The starting design is an antibody Fv that sits on a largely helical surface of its target, a DUF4287 domain-containing protein from Actinomycetes. Every structure and binding effect described here is computed rather than measured.

Target: MSFQAYLDNAEKQTGITPRAFLDLAAAKNLTKPGEIIAWLKEEHTLGHGHATAIARLITKGPEFIAEHHTGGAALHLDGLAARP

Starting design: VH: EVQLVQSGAEVKKPGSSVKVSCKASGYTFKDYSISWVRQAPGQGLEWMGEIIPGLGLAYYAQKFQGRVTITADESTSTAYMELSSLRSEDTAVYYCARRLDDDTGILDYWGQGTLVTVSS VL: NFMLTQPHSVSESPGKTVTISCTRSSGSIGRSPVQWYQQRPGSAPTTVIYRNSERRSGVPDRFSGSIDSSSNSASLTISGLKTEDEADYYCQSEDASLQQLVFGGGTKLTVL

The predicted pose of the binder on its target:
């Protein structure tokens, strides 16, 4: 499962886009990976891999993920309905 | 039918490194994380770290930071644990175990274990 | 971070009941689900209890798990003890803030 696939599946499970998760974490002042993972598991019932992917996105930002985890391919953050 | 099959026992000298393999079958390898747990003779279980193969992300227990490297090869469905700067207290059985992708932290399938003996 | 503390050994006669404790040193025991593993000599561990109280498929119902917030501990209870229950038992949970799994020190159960 690729990084984008983890994000897509988390949206399928929760109804929450990756960008909405970024906004929610910012509103909660969540910056540490372990706190974010715990929050995602407790509040959104996400599995370990899915919570870890979203926490990485939140802590590192989408440009970092594209550079280091997708080979330069930009992430789609705005939801499954907005994808080509 | 989930199986984790580990590489064979090893005898190592102090100061060297060991790399143990864990080949997974019976499930989609990249969908689950793999933990490494060791057990010294007559001692308890000690978690060393994990990898999430689909993300290429590894996490380590504080005790092993700087000495352990955990990797995965998705093309062969194999995880690896490398422990460097070996000492006699690193003599142990090393297990790989699959972590269920949920919020529990359960290790639901275990490899058979690999004995690593560190002696001069 | 936290530790999980178990008694080093427990013993009891066949047919009796034993309880193995697992005390969390800091933070609430209820914060993270507790698993219990059984390990017979020469074998890899196997799961007997997960999510505090759920039995793994194939585990007899004489095995049960619970948590107690007042003592900040989890318990594995084995009723109707059989000689085949003689094994080492480990509790385990997650320290999510440190992104690691934590095992208890293990308990050797002897059935006399």
């Amino acid at each position: 499962m690729s990084f984008q696939a983890y994000l897509d599946n988390a949206e399928k499970q929760t109804g929450i886009t990756p960008r909405a998760f970024l906004d929610l974490a910012a509103a909660k002042n969540l910056t540490k990976p372990g706190e974010i993972i715990a929050w995602l598991k407790e509040e959104h019932t996400l599995g370990h891999g899915h919570a870890t992917a979203i926490a990485r996105l939140i802590t590192k930002g989408p440009e970092f993920i594209a550079e280091h985890h997708t080979g330069g391919a930009a992430l789609h953050l705005d939801g499954l309905a907005a994808r080509p | 039918e989930v199986q984790l099959v580990q590489s064979g026992a090893e005898v190592k000298k102090p100061g060297s490194s060991v790399k143990v393999s864990c080949k997974a079958s019976g499930y989609t390898f990249k969908d689950y994380s793999i933990s490494w747990v060791r057990q010294a003779p007559g001692q308890g279980l000690e978690w060393m770290g994990e990898i999430i193969p689909g993300l290429g992300l590894a996490y380590y227990a504080q005790k092993f930071q700087g000495r352990v490297t955990i990797t995965a090869d998705e093309s062969t469905s194999t995880a690896y644990m490398e422990l460097s700067s070996l000492r006699s207290e690193d003599t142990a059985v090393y297990y790989c175990a699959r972590r269920l992708d949920d919020d529990t932290g359960i290790l639901d399938y275990w490899g058979q274990g690999t004995l690593v003996t560190v002696s001069s | 971070n936290f530790m999980l503390t178990q008694p080093h050994s427990v013993s009891e006669s066949p047919g009796k009941t034993v309880t193995i404790s697992c005390t969390r040193s800091s933070g609430s025991i209820g914060r993270s689900p507790v698993q219990w593993y059984q390990q017979r000599p020469g074998s890899a561990p196997t799961t007997v209890i997960y999510r505090n109280s759920e039995r793994r498929s194939g585990v007899p119902d004489r095995f049960s798990g619970s948590i107690d917030s007042s003592s900040n501990s989890a318990s594995l209870t084995i009723s109707g003890l059989k000689t085949e229950d003689e094994a080492d038992y480990y509790c385990q949970s997650e320290d999510a803030s440190l992104q690691q799994l934590v095992f208890g020190g293990g308990t050797k159960l002897t059935v006399l």

Numbering is sequential along each chain. Binder residues are marked heavy or light, and all others are the target's. The binder's CDR-H3 meets the G47–H50 stretch, CDR-H2 lies against F3, Y6 and T52, and the light chain faces the helix carrying K41.

## Heavy G54V

Q: Should I expect heavy G54V to boost binding?

A: No, expect a steep decline. This CDR-H2 glycine only grazes M1, S2, F3 and Y6, yet the valine mutant has no reliable placement on the target. The loop may need glycine's small size or backbone freedom.

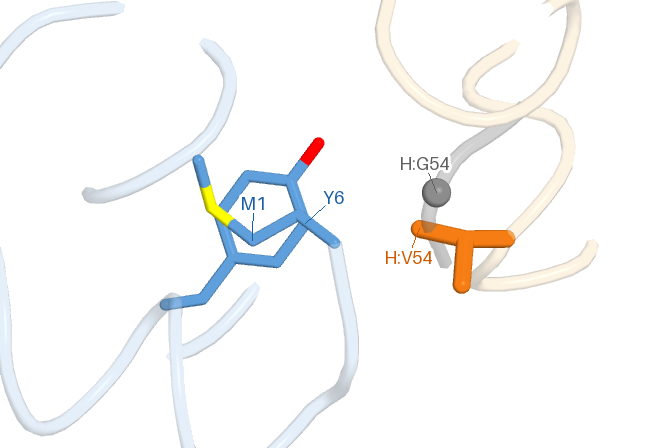
Heavy G54V, with the old residue gray, the new orange, and target M1 and Y6 blue. In every panel, a dashed line is a polar contact in that particular model; the text follows the consensus of the predictions, so the two can differ.

## Heavy Y59N

Q: Could you tell me whether heavy Y59N improves or spoils binding?

A: Neither, by prediction. The CDR-H2 tyrosine rests on T52, whereas asparagine merely brushes H48. The ring seems dispensable, but the substitution is not kept.

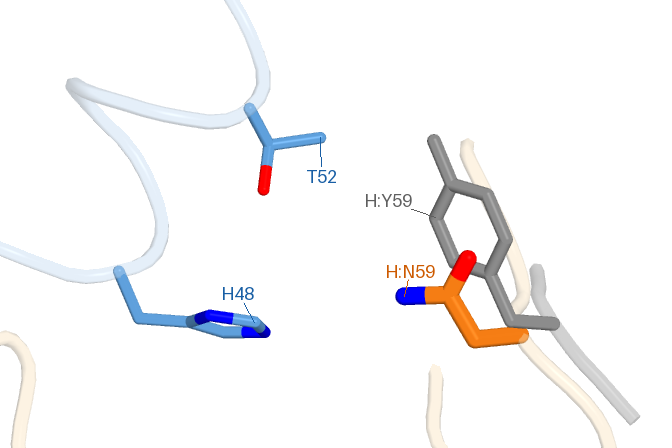
Heavy Y59N with target H48 and T52.

## Heavy G56D

Q: What is the predicted effect of heavy G56D on binding?

A: Positive, and it carries forward. This CDR-H2 glycine has no lasting target contact, and aspartate only skims H69, so the contacts hardly explain the gain.

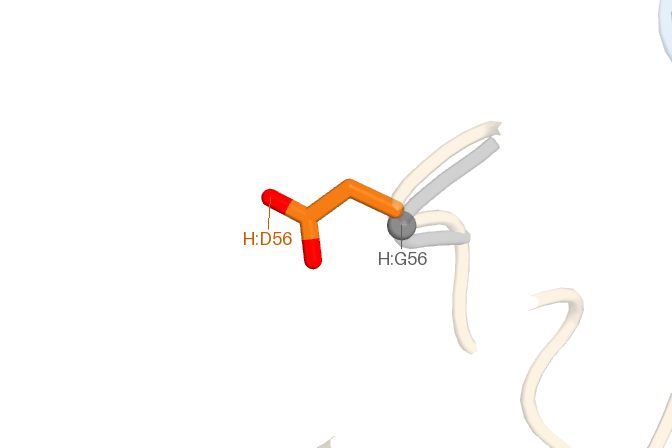
Heavy G56D, with no target residue close enough to draw.

## Light S97R

Q: Suppose light S97R is introduced. What happens to binding?

A: Little change is predicted, so serine stays. This CDR-L3 residue grazes G34, while arginine lies against E35 and A38 and forms salt bridges with E35 and E42. The cost of desolvating and ordering arginine may cancel the attraction.

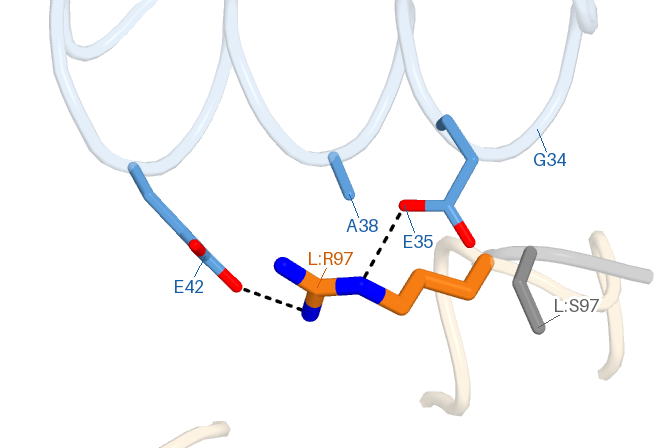
Light S97R with target G34, E35, A38 and E42.

## Heavy D102F

Q: Does the heavy D102F mutant outperform the best design so far?

A: No, it is predicted to do far worse. The CDR-H3 aspartate hydrogen-bonds to H48, backbone to backbone, and with phenylalanine no convincing complex emerges. A bulky ring may disturb the loop shape behind that bond.

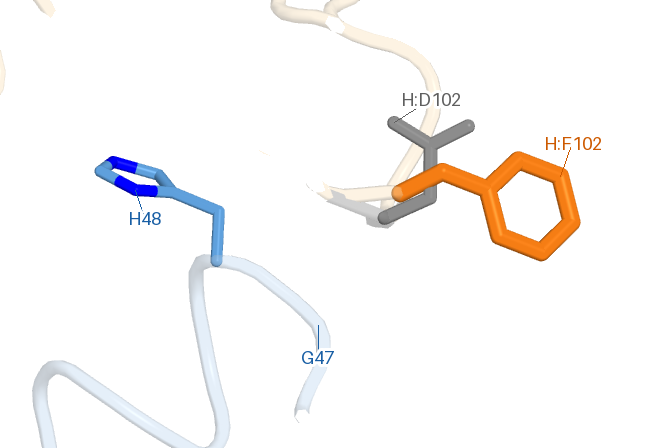
Heavy D102F laid onto the earlier design's pose, with target G47 and H48.

## Heavy E50Y

Q: Would heavy E50Y be preferred for engaging the target?

A: No, the best design so far is expected to bind far better. The CDR-H2 glutamate touches and hydrogen-bonds to H48, while tyrosine leaves the docking uncertain. Its ring probably cannot stand in for a carboxylate beside histidine.

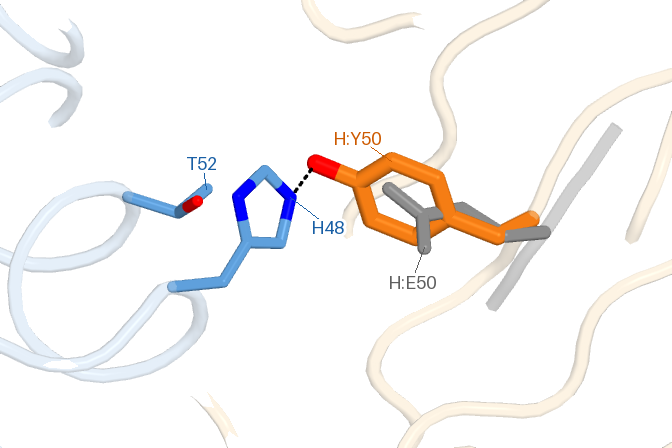
Heavy E50Y with target H48 and T52.

## Heavy E50Q

Q: Should I expect heavy E50Q to strengthen binding?

A: No, expect a large drop. Glutamine is about the size of the glutamate that bonds to H48, yet it too gives no dependable pose. This suggests that the carboxylate itself matters.

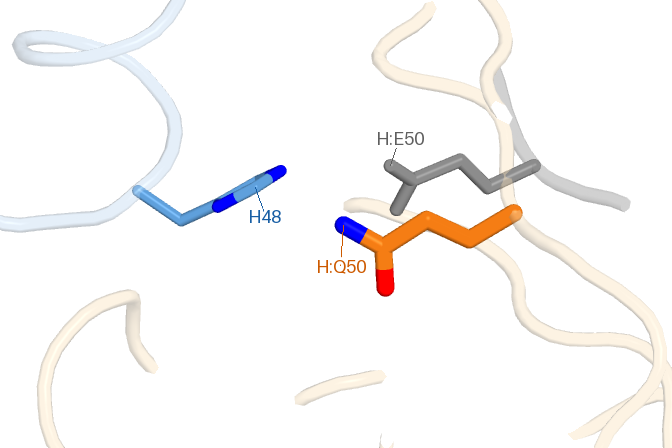
Heavy E50Q with target H48.

## Heavy R99Q

Q: Does heavy R99Q tend to improve or spoil binding?

A: It is predicted to spoil it badly. The CDR-H3 arginine leans on and hydrogen-bonds to H48, despite the like charge of nearby K41. The glutamine mutant cannot be placed confidently, so holding H48 probably outweighs that repulsion.

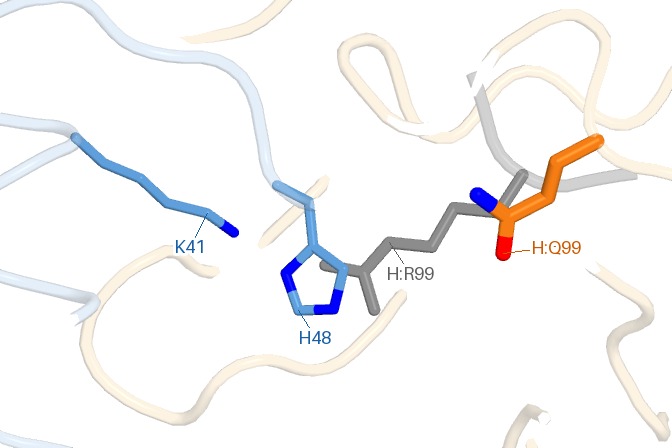
Heavy R99Q with target K41 and H48.

## Heavy G54W

Q: Briefly, what is the computed effect of heavy G54W on binding?

A: Strongly negative. Tryptophan replaces glycine's glancing contacts by pressing on Y6 and G49, and light Q99 gains G34. However, heavy K30 loses its M1 contact and backbone hydrogen bond to Y6, and heavy L55 loses Y6. As with valine, added bulk seems to fit poorly.

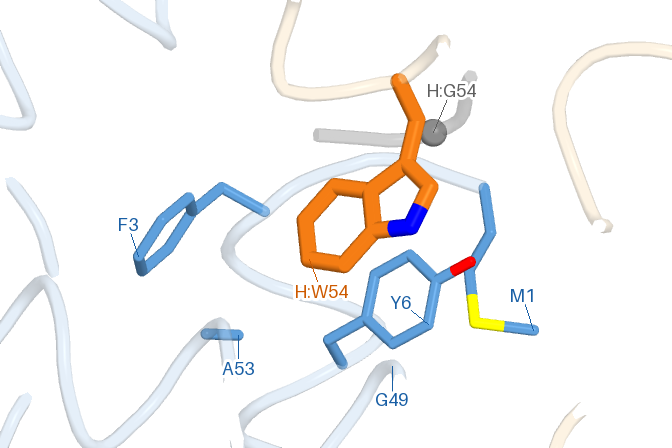
Heavy G54W with target M1, F3, Y6, G49 and A53.

## Light E94Y

Q: Suppose the binder carries light E94Y. How does binding respond?

A: It is expected to weaken greatly. The CDR-L3 glutamate forms a salt bridge with K41, and the mutant finds no clear position. Neutral tyrosine presumably cannot replace that charge pairing.

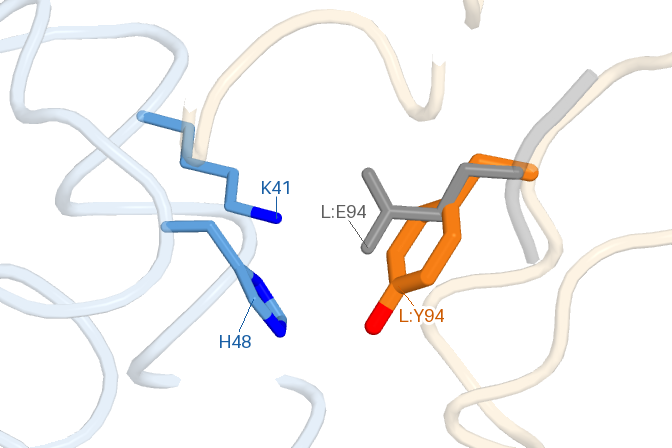
Light E94Y laid onto the earlier design's pose, with target K41 and H48.

## Heavy D103L

Q: Does heavy D103L outperform the best design so far at binding?

A: Yes, by prediction, and it is kept. The CDR-H3 aspartate lies against K41 without a salt bridge. Leucine retains that contact and adds T45, probably suiting the nonpolar parts of both side chains.

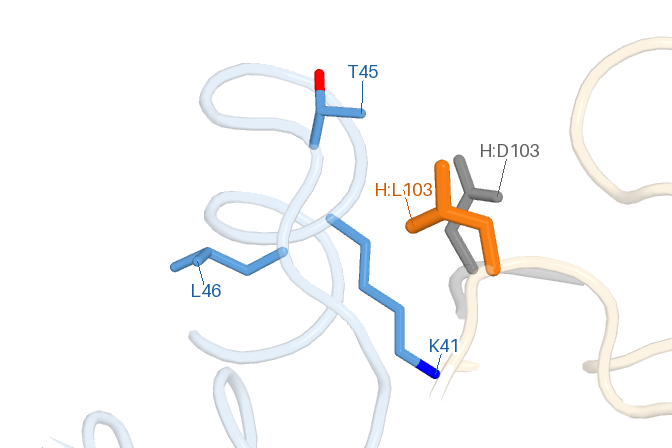
Heavy D103L with target K41, T45 and L46.

## Light A96V

Q: Would light A96V be preferred over the best design so far?

A: No, neither is predicted to bind better, so alanine stays. This CDR-L3 residue sits against A38, and valine also reaches I37. There appears to be room here, but little reward for filling it.

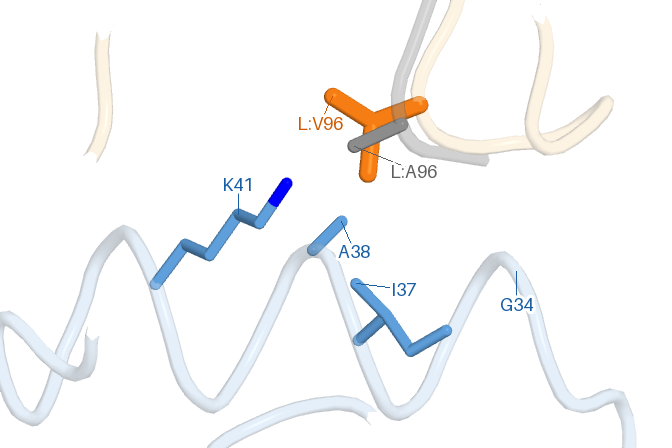
Light A96V with target G34, I37, A38 and K41.

## Heavy I106A

Q: Should I expect a binding boost from heavy I106A?

A: No, expect a sharp decline. Neither residue steadily touches the target, but contacts shift elsewhere in CDR-H3. Heavy R99 loses its hydrogen bond to H48, and heavy D101 loses G47 and its bond to the H48 backbone. Heavy D102 instead settles against G47 and H48 and bonds to the G49 backbone. Isoleucine may brace the loop from within.

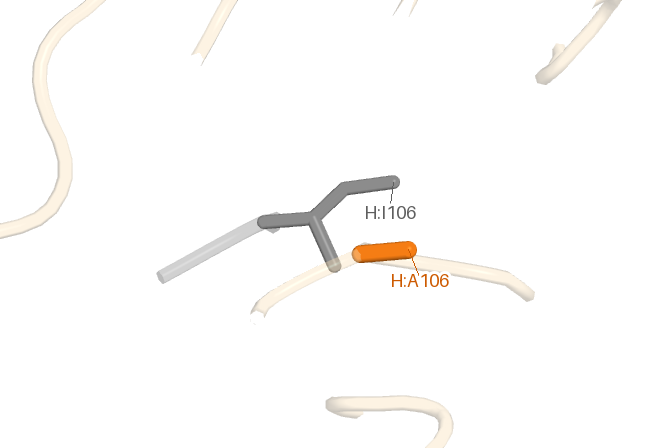
Heavy I106A, with no target residue close enough to draw.

## Heavy L57V

Q: Could you say whether heavy L57V helps or harms binding?

A: It is predicted to harm it. The CDR-H2 leucine rests against R56, and valine touches both R56 and T52. The added contact does not explain the loss, though a shorter, beta-branched side chain may fit less well.

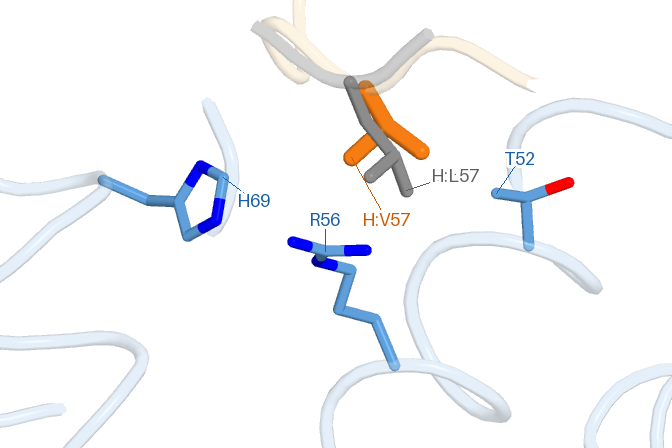
Heavy L57V with target T52, R56 and H69.

## Heavy I52S

Q: In short, what is the modelled effect of heavy I52S on binding?

A: Very negative. The CDR-H2 isoleucine nestles against target T52, while serine leaves the binder's position in doubt. A small polar side chain probably cannot supply the same nonpolar packing.

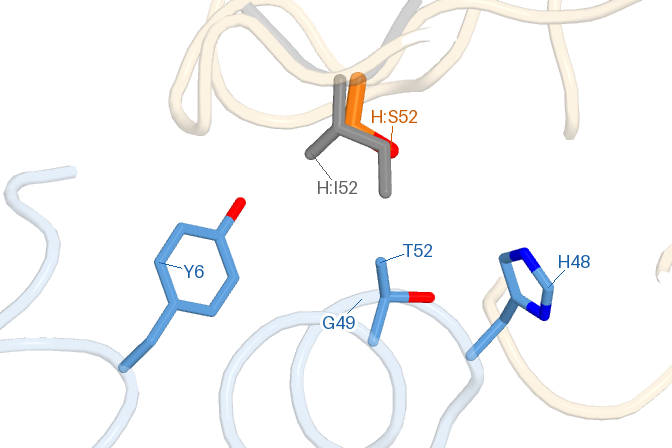
Heavy I52S with target Y6, H48, G49 and T52.

## Heavy D31V

Q: Suppose heavy D31V is introduced. What becomes of binding?

A: It is predicted to weaken severely. The CDR-H1 aspartate hydrogen-bonds to the M1 backbone, whereas valine only brushes M1 and Y6. Losing that polar link is the likely cause.

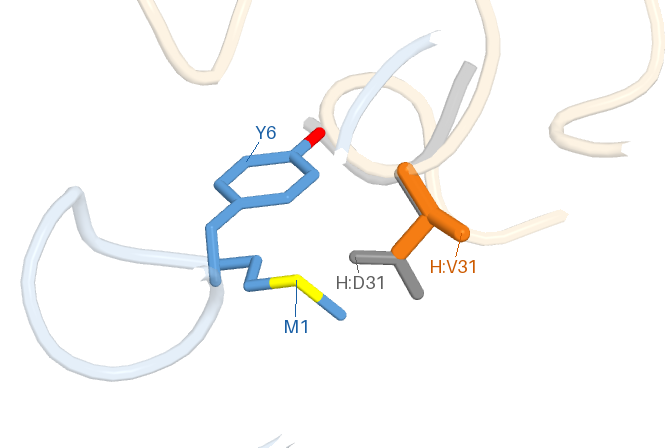
Heavy D31V with target M1 and Y6.

## Heavy E50Q with heavy L103 present

Q: Does heavy E50Q outperform the best design so far, which now includes heavy D103L?

A: No, predicted binding is again far worse. Glutamate still hydrogen-bonds to H48, and glutamine still yields no trustworthy pose. The leucine evidently does not compensate.

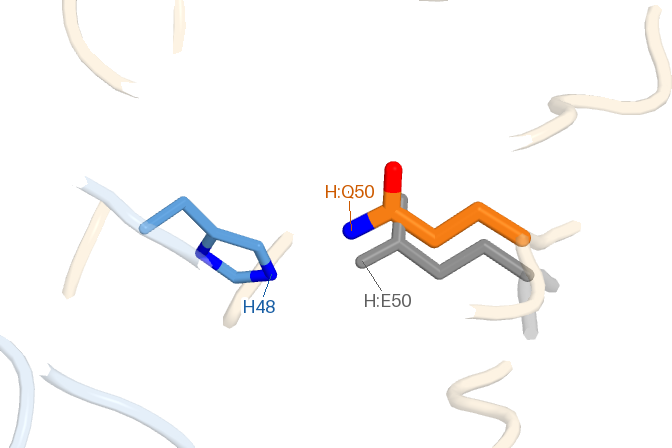
Heavy E50Q with target H48.

## Light L98A

Q: Would light L98A be preferred for engaging the target?

A: Yes, it is predicted to bind better and is kept. Neither leucine nor alanine at this CDR-L3 position stays in touch with the target, so the contacts leave the gain unexplained.

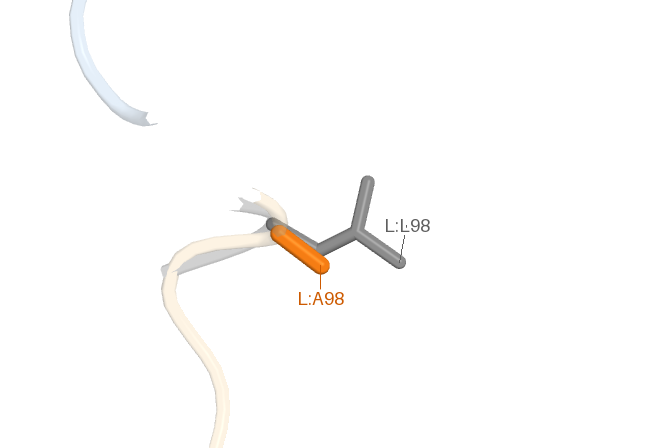
Light L98A, with no target residue close enough to draw.

## What the target wants

The best design overall carries heavy G56D/D103L and light L98A. It has a confidently modelled interface and is predicted to bind far better than the start.

Final design: VH: EVQLVQSGAEVKKPGSSVKVSCKASGYTFKDYSISWVRQAPGQGLEWMGEIIPGLDLAYYAQKFQGRVTITADESTSTAYMELSSLRSEDTAVYYCARRLDDLTGILDYWGQGTLVTVSS VL: NFMLTQPHSVSESPGKTVTISCTRSSGSIGRSPVQWYQQRPGSAPTTVIYRNSERRSGVPDRFSGSIDSSSNSASLTISGLKTEDEADYYCQSEDASAQQLVFGGGTKLTVL

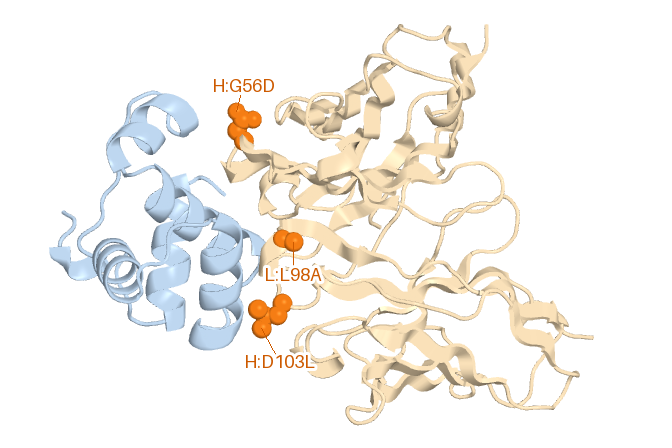
The final complex, with the target pale blue, the binder pale orange, and heavy G56D/D103L and light L98A as orange spheres.

The predictions favor a polar network around H48, built from the heavy E50 carboxylate, heavy R99 and the heavy D102 backbone. Heavy D101 joins it, though no mutant tests that position. They also favor carboxylates at light 94 for K41 and heavy 31 for the M1 backbone.

Around these, aliphatic side chains are preferred: heavy I52 on T52, heavy L57 on R56, and heavy L103 on K41 and T45. Heavy L55, also untested, covers F3, Y6, T52 and A53. With little or no target contact, heavy D56, heavy I106 and light A98 are favored too.

The predictions argue against enlarging heavy G54, placing a bulky ring at heavy 102, neutralizing the charged partners of H48, or shortening heavy I52, L57 or I106. Extra contacts alone, as with light S97R or light A96V, need not improve predicted binding.